# A nanobody against archease

Target, archease from an unclassified Desulfuromonas (possibly one domain of the protein): MAASDRQPGECDGSAVGGDRPPDRDGFRLLEHTADMGIEATAASREALFVQAARGLLAVLGGGPGPGAVEQVVPMELDCDDLEELLVWWLNEVLHLVQGRGRWPQAILLEKVEDGSLRGRIAVRGMTDQQDRPQREVKAVTYHQLCVRRTRQGWLARVYLDL

Starting nanobody: QVQLVESGGGLVQAGGSLRLSCAASGRFFSRLPFAWFRQAPGKEREFVAAVGSKGDTYYADSVKGRFTISRDNAKNTVFLQMNSLKPEDTAVYYCAAGMNKAGVDNEDSFWYWGQGTQVTVSS

Here is the predicted structure of the unmutated complex.
């Protein structure tokens, strides 16, 4: 039985390129041996979750160009804490793309609290072959998961099983 | 992943009762909303009832007052108690689970589905 699992909320250090997250909202991809990571930073929890989702979409690749929204998908999630909420959020985005063939064109998160999320995703279909994802993501994992407050906002780090 | 197995269907006389069970396997049972949908031959699948992670319940108008959905988180099981059954309740009943609690009467909110159990109500 493993006795030394990483505690929730703990991060392993500073963002790549410095001791602090950047001042602006954004994400970058973290390469690991067989897995891919996403590191997101933002001024608010809502923006952080949007940036993490954008990171996931970047890993998947593809997507239609700009165009008319086909459907607005309402979102409401309830979880135990902010880290679990991030994983559930990203798995919902993943299922929209891989399970339902819907590409998020716009993400509007109205409220993100320590265990709840409410918002909307405007989606488009992926009808052309070039719109389809270029990479399969098997899961959004809890491996080295962290979500923490920083001096200038928020930082999240999450790893994907490819 | 979540796997769902329905049971408890069968043949019953109008006015009778049945209790459907949905056994769920996988993690996170207590956090997922669950629903029952049904599909009669030649008709589209329609919403019957849903239960959220906090025990909140929702019912289609056609079954309200006759059907009761419940969950037992200790047994990883969702139930549908069906009373005062009518011939128009005849259908295959499907258990479904999802993560997103918005729009629980919409089958697109549910990612995991069972194979269904037949309920037949004779006049």
């Amino acid at each position: 039985m493993a006795a030394s699992d990483r505690q929730p909320g703990e991060c392993d250090g500073s963002a790549v390129g410095g001791d602090r997250p950047p001042d602006r909202d954004g994400f970058r991809l973290l390469e690991h041996t067989a897995d891919m990571g996403i590191e997101a930073t933002a001024a608010s929890r809502e923006a952080l979750f949007v940036q993490a989702a954008r990171g996931l979409l970047a890993v998947l690749g593809g997507g239609p160009g700009p165009g008319a929204v086909e459907q607005v998908v309402p979102m409401e999630l309830d979880c135990d804490d902010l880290e679990e909420l991030l994983v559930w959020w990203l798995n919902e985005v993943l299922h929209l793309v891989q399970g339902r063939g819907r590409w998020p064109q716009a993400i509007l998160l109205e409220k993100v609290e320590d265990g709840s999320l409410r918002g909307r995703i405007a989606v488009r279909g992926m009808t052309d072959q070039q719109d389809r994802p270029q990479r399969e993501v098997k899961a959004v994992t809890y491996h080295q998961l962290c979500v923490r407050r920083t001096r200038q906002g928020w930082l999240a780090r999450v790893y994907l099983d490819l | 992943q979540v796997q769902l197995v329905e049971s408890g269907g069968g043949l019953v006389q109008a006015g009778g009762s049945l209790r459907l069970s949905c056994a769920a396997s996988g993690r996170f049972f207590s956090r997922l909303p669950f629903a029952w949908f049904r599909q009669a031959p030649g008709k589209e699948r329609e919403f019957v009832a849903a239960v959220g992670s906090k025990g909140d319940t929702y019912y289609a108008d056609s079954v309200k007052g006759r059907f009761t959905i419940s969950r037992d988180n200790a047994k990883n099981t969702v139930f549908l108690q069906m009373n005062s059954l009518k011939p128009e309740d005849t259908a295959v009943y499907y258990c479904a689970a999802g993560m997103n609690k918005a729009g629980v009467d919409n089958e697109d909110s549910f990612w995991y589905w069972g194979q269904g159990t037949q309920v037949t109500v004779s006049s």

The target site comprised strand residues Gln71 and Pro74 through Asp78, loop residues Cys79, Asp80 and Tyr142, and helical residues Glu84, Trp88, Asn91, Glu92, His95 and Arg100. Numbering runs sequentially along each chain rather than by an antibody scheme.

Every structure and outcome here came from a prediction model, not from an experiment. Each design was compared with the template, the best sequence up to that point. The starting nanobody had no reliable pose on the target.

## CDR1 and the strand-facing part of CDR3

F28Y, in CDR1, scored above the starting nanobody and became the template. Tyr28 made no consistent contact at this stage, so the contacts did not explain the gain.

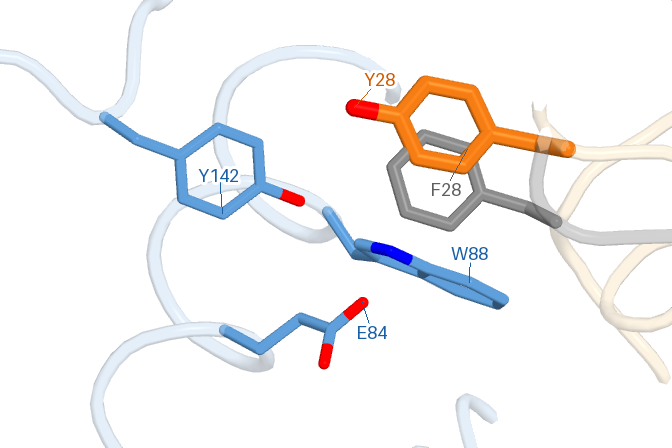
F28Y near target Glu84, Trp88 and Tyr142, with the old side chain gray, the new one orange and target residues blue. These views use one predicted model apiece and draw its polar contacts as dashes; the description keeps to bonds found in a majority of the models.

N100I, in CDR3, was far less likely to bind, by the model. The binder's Asn100 had hydrogen-bonded to the backbone of target Pro74 and Glu76 and rested against Met75. With isoleucine the model could not place the nanobody, probably because a hydrocarbon side chain cannot satisfy a strand's polar backbone.

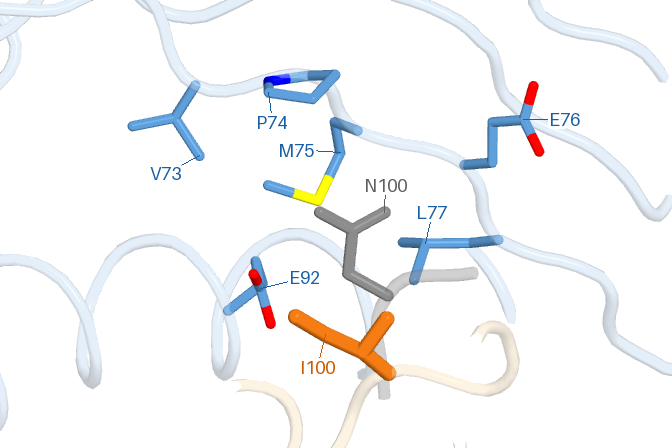
N100I beside target Pro74, Met75 and Glu76.

Together, R31Y in CDR1 and E107Y in CDR3 scored far below the template, with no dependable pose. Arg31 had formed a salt bridge with target Asp80, while Glu107 had no regular partner. Losing that bridge was a plausible cause, but neither tyrosine was tested alone.

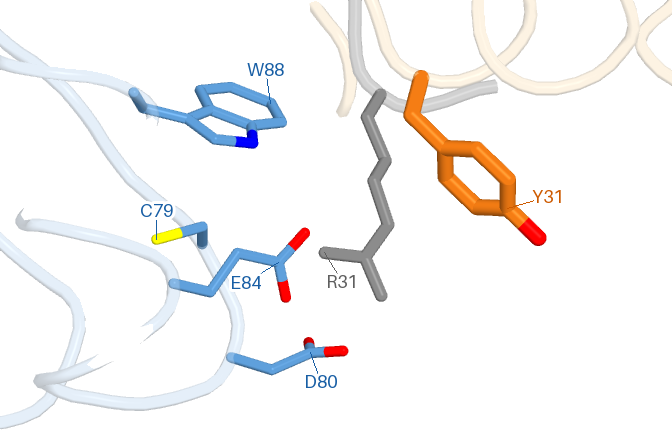
R31Y laid onto the earlier pose, near target Asp80, Glu84 and Trp88.

The design with L32R in CDR1 and K101Q in CDR3 was more likely to bind, by the model, and both substitutions were kept. Neither residue at position 32 held a contact. Gln101 retained the lysine's packing and backbone-to-backbone hydrogen bond with target Glu76, but gave up its salt bridge to Asp78. The binder's Trp111 also lost a hydrogen bond to target Glu92, so the contacts offered no reason for the improvement.

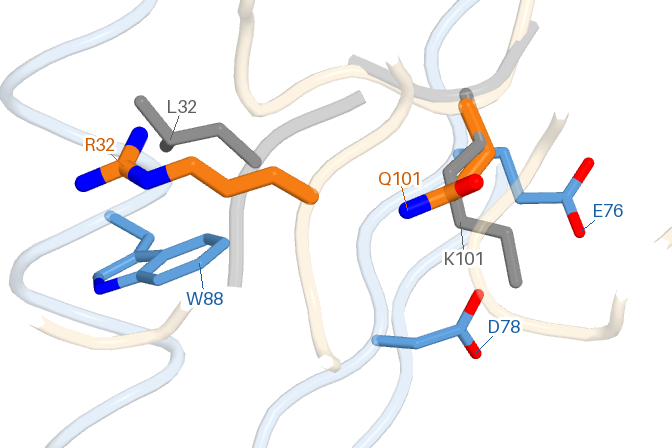
K101Q and L32R with target Glu76, Asp78 and Trp88.

G103R, in CDR3, fell far below the template. Gly103 had only grazed target Pro74, and with arginine no reliable pose remained. The loop may have needed glycine's small size or backbone freedom.

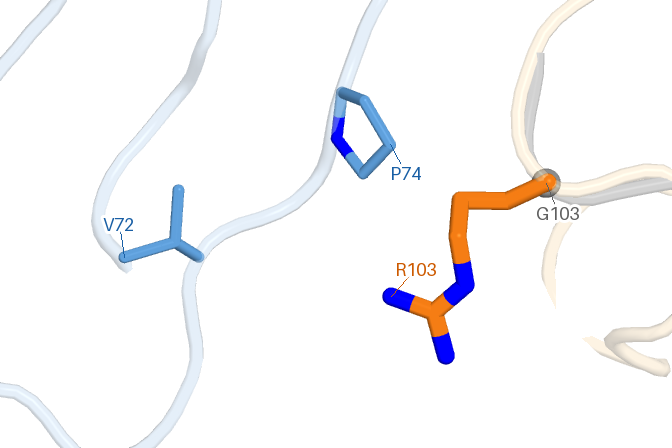
G103R near target Val72 and Pro74.

R31N scored above the template and replaced it. Arg31 had lain against target Asp80 and Trp88, with a salt bridge to the former. Asn31 kept the Trp88 contact and hydrogen-bonded to both Asp80 and the backbone of Asp78. Elsewhere, the binder's Ser53 gained a hydrogen bond to Asp78, and Trp111 recovered its bond to Glu92. A short amide seemed to suit this acidic corner better than a long, flexible cation.

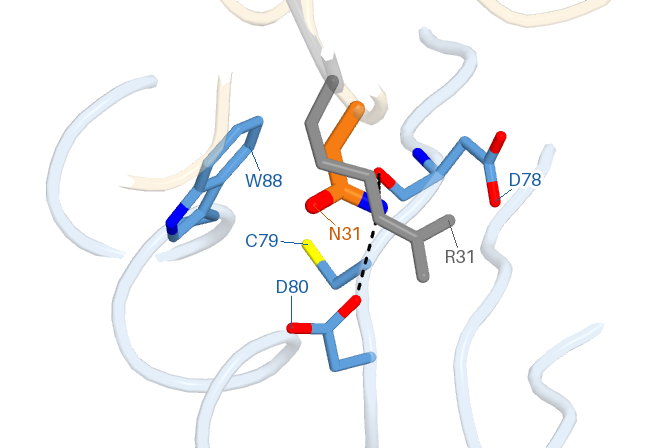
R31N with target Asp78, Asp80 and Trp88.

By the model, A102W in CDR3 made binding much less likely. Ala102 had sat against target Pro74 and Met75, whereas the tryptophan design had no settled pose. There was probably too little room for an indole so near the strand.

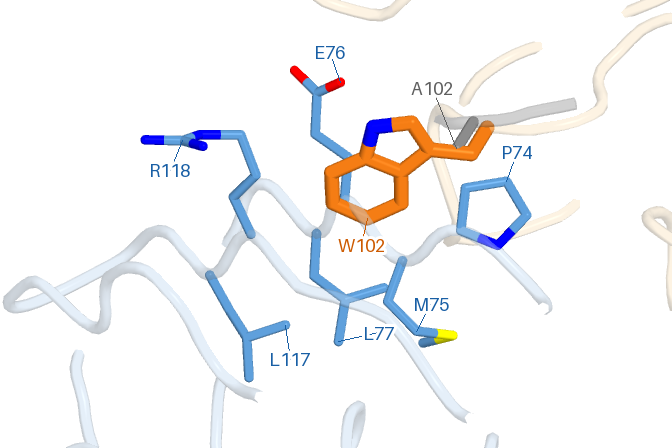
A102W laid onto the earlier pose, beside target Pro74, Met75 and Glu76.

## The helical face and the surrounding loops

Combining Y28E in CDR1 with D108I in CDR3 gave a design that scored far below the template and could not be placed with confidence. By now Tyr28 lay against target Glu84 and Trp88 and hydrogen-bonded to Glu84, while Asp108 contacted target Arg100. One substitution would put an acid beside an acid, and the other would remove an acid from beside a base. Either could have been responsible.

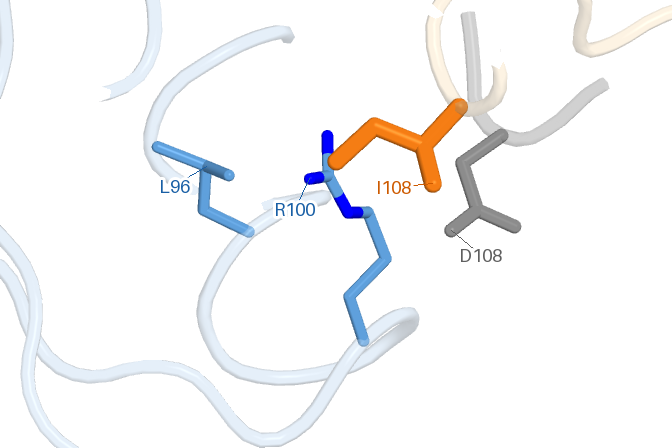
D108I laid onto the earlier pose, near target Leu96 and Arg100.

R27V, in CDR1, was less likely to bind, by the model. Neither side chain held a contact with the target, though the hydrogen bond from binder Ser53 to target Asp78 disappeared. Any effect was presumably indirect, perhaps through loop shape or the loss of positive charge near an acidic site.

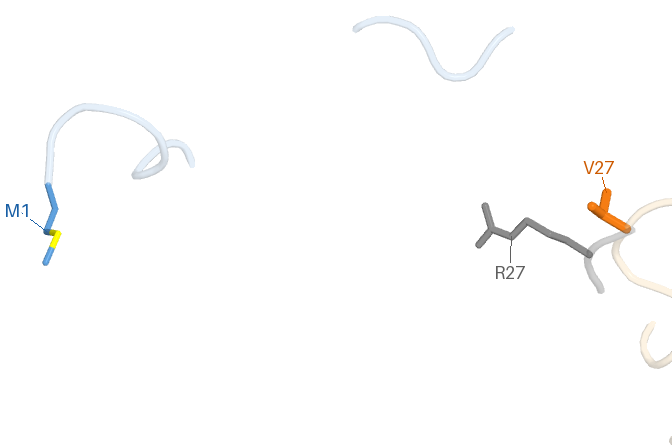
R27V near target Met1.

G52L and D56T in CDR2, made with W111S in CDR3, scored above the template, and all three were carried forward. Positions 52 and 56 had no regular partners before or after. Trp111 had covered target Asn91, Glu92 and His95 and hydrogen-bonded to Glu92, whereas Ser111 only brushed His95. The binder's Met99 now packed against Asn91 and Glu92, while Ala102 lost contact with target Met75. Removing the indole may have let Met99 settle onto the helix, but no substitution could be credited alone.

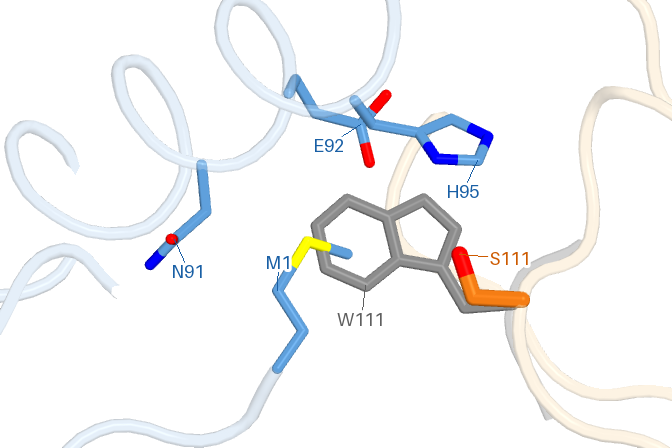
W111S with target Asn91, Glu92 and His95.

## The acidic loop and the arc of CDR3

With N31S, the design dropped below the template. Serine preserved the asparagine's contact with target Trp88 and its hydrogen bond to the Asp78 backbone, but lost the bond to Asp80. The smaller hydroxyl apparently could not serve both partners.

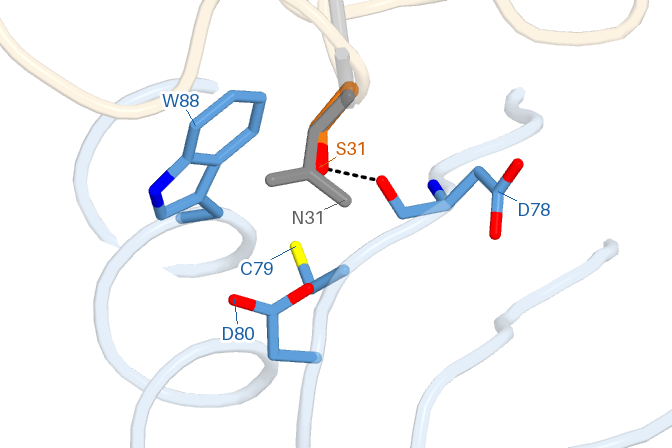
N31S with target Asp78, Asp80 and Trp88.

E107P scored about level with the template and was not adopted. Neither glutamate nor proline engaged the target, and the loop seemed to tolerate the stiffer backbone.

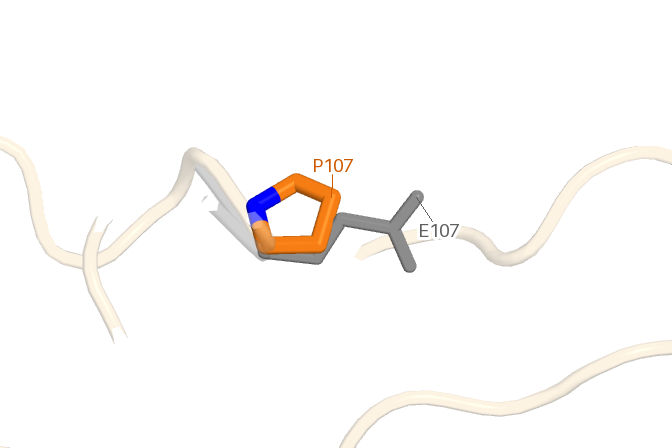
E107P, with no target residue close enough to be drawn.

Q101K with A102H was far less likely to bind, by the model. Lys101 kept the packing and backbone bond with target Glu76 and added salt bridges to Glu76 and Asp78. His102 extended the alanine's Pro74 contact to Met75 and Glu76, hydrogen-bonding to the latter. However, binder Asn31 and Ser53 both lost their hydrogen bonds to Asp78, so the local gains may have cost the other loops their seating. Lysine had been compatible with a pose earlier, which cast suspicion on the bulkier histidine without proving it responsible.

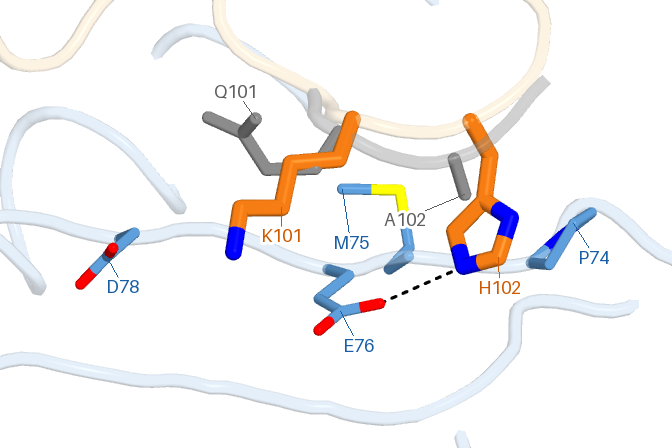
A102H and Q101K with target Pro74, Met75, Glu76 and Asp78.

N100M landed far below the template. No convincing pose survived the loss of the asparagine, which had bonded to the backbone of target Pro74 and Glu76 and touched Met75. Flexible methionine fared like branched isoleucine, suggesting that the amide was what mattered.

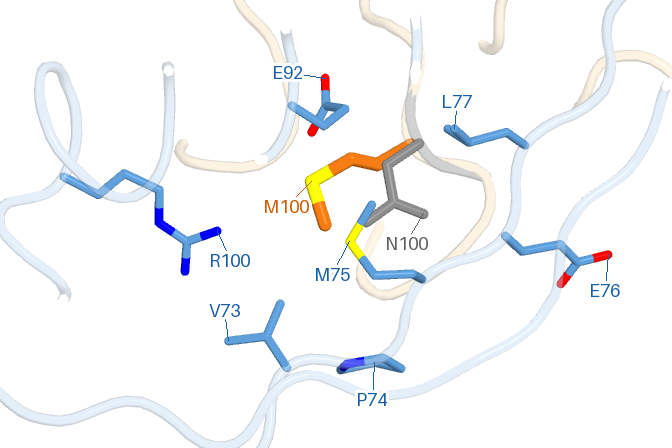
N100M laid onto the earlier pose, beside target Pro74, Met75 and Glu76.

The CDR3 pair N106E and S109T was more likely to bind, by the model, and was kept. Asn106 had only skimmed target Arg100, but Glu106 formed a salt bridge with it. Position 109 stayed out of steady contact. The charge pair was the likelier explanation, though it was not tested separately.

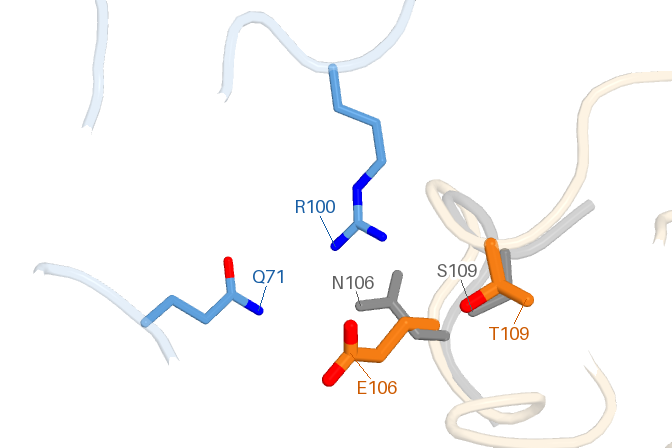
N106E and S109T with target Gln71 and Arg100.

## What the predictions favored

That design was the best overall, scoring far above the start with a confidently predicted interface. It carried F28Y, R31N, L32R, G52L, D56T, K101Q, N106E, S109T and W111S.

Final nanobody: QVQLVESGGGLVQAGGSLRLSCAASGRYFSNRPFAWFRQAPGKEREFVAAVLSKGTTYYADSVKGRFTISRDNAKNTVFLQMNSLKPEDTAVYYCAAGMNQAGVDEEDTFSYWGQGTQVTVSS

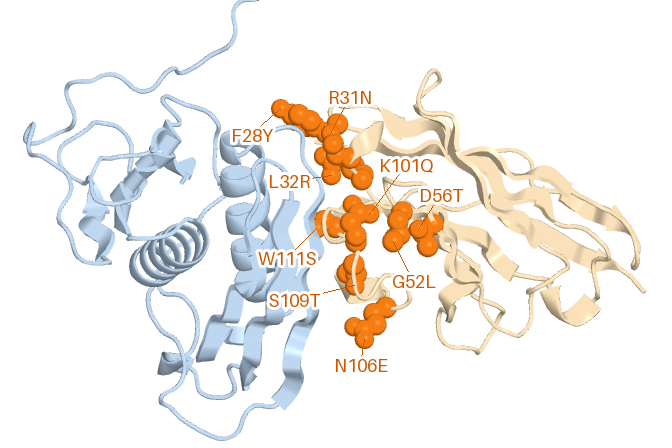
The final complex, target pale blue and binder pale orange, with side chains that differ from the start as orange spheres.

Along the target's Pro74–Glu76 strand, the predictions favored asparagine at binder position 100 for backbone hydrogen bonds, glutamine at 101 pairing with Glu76 through its main chain, and small residues at 102 and 103. At the acidic loop they favored neutral hydrogen-bonding groups, with binder Asn31 spanning Asp78 and Asp80 and Ser53 also holding Asp78.

On the helical face, target Trp88 was covered by the binder's Tyr28, Asn31, Arg32 and Met99, with Tyr28 also reaching Glu84 and Met99 reaching Asn91 and Glu92. Target Arg100 was best met by acids at binder positions 106 and 108, the latter also bonding to His95 through its backbone.

The predictions argued against hydrophobic replacements for Asn100, bulk at 102 or 103, shortening Asn31, and extra contacts that came at the expense of the hydrogen bonds to target Asp78.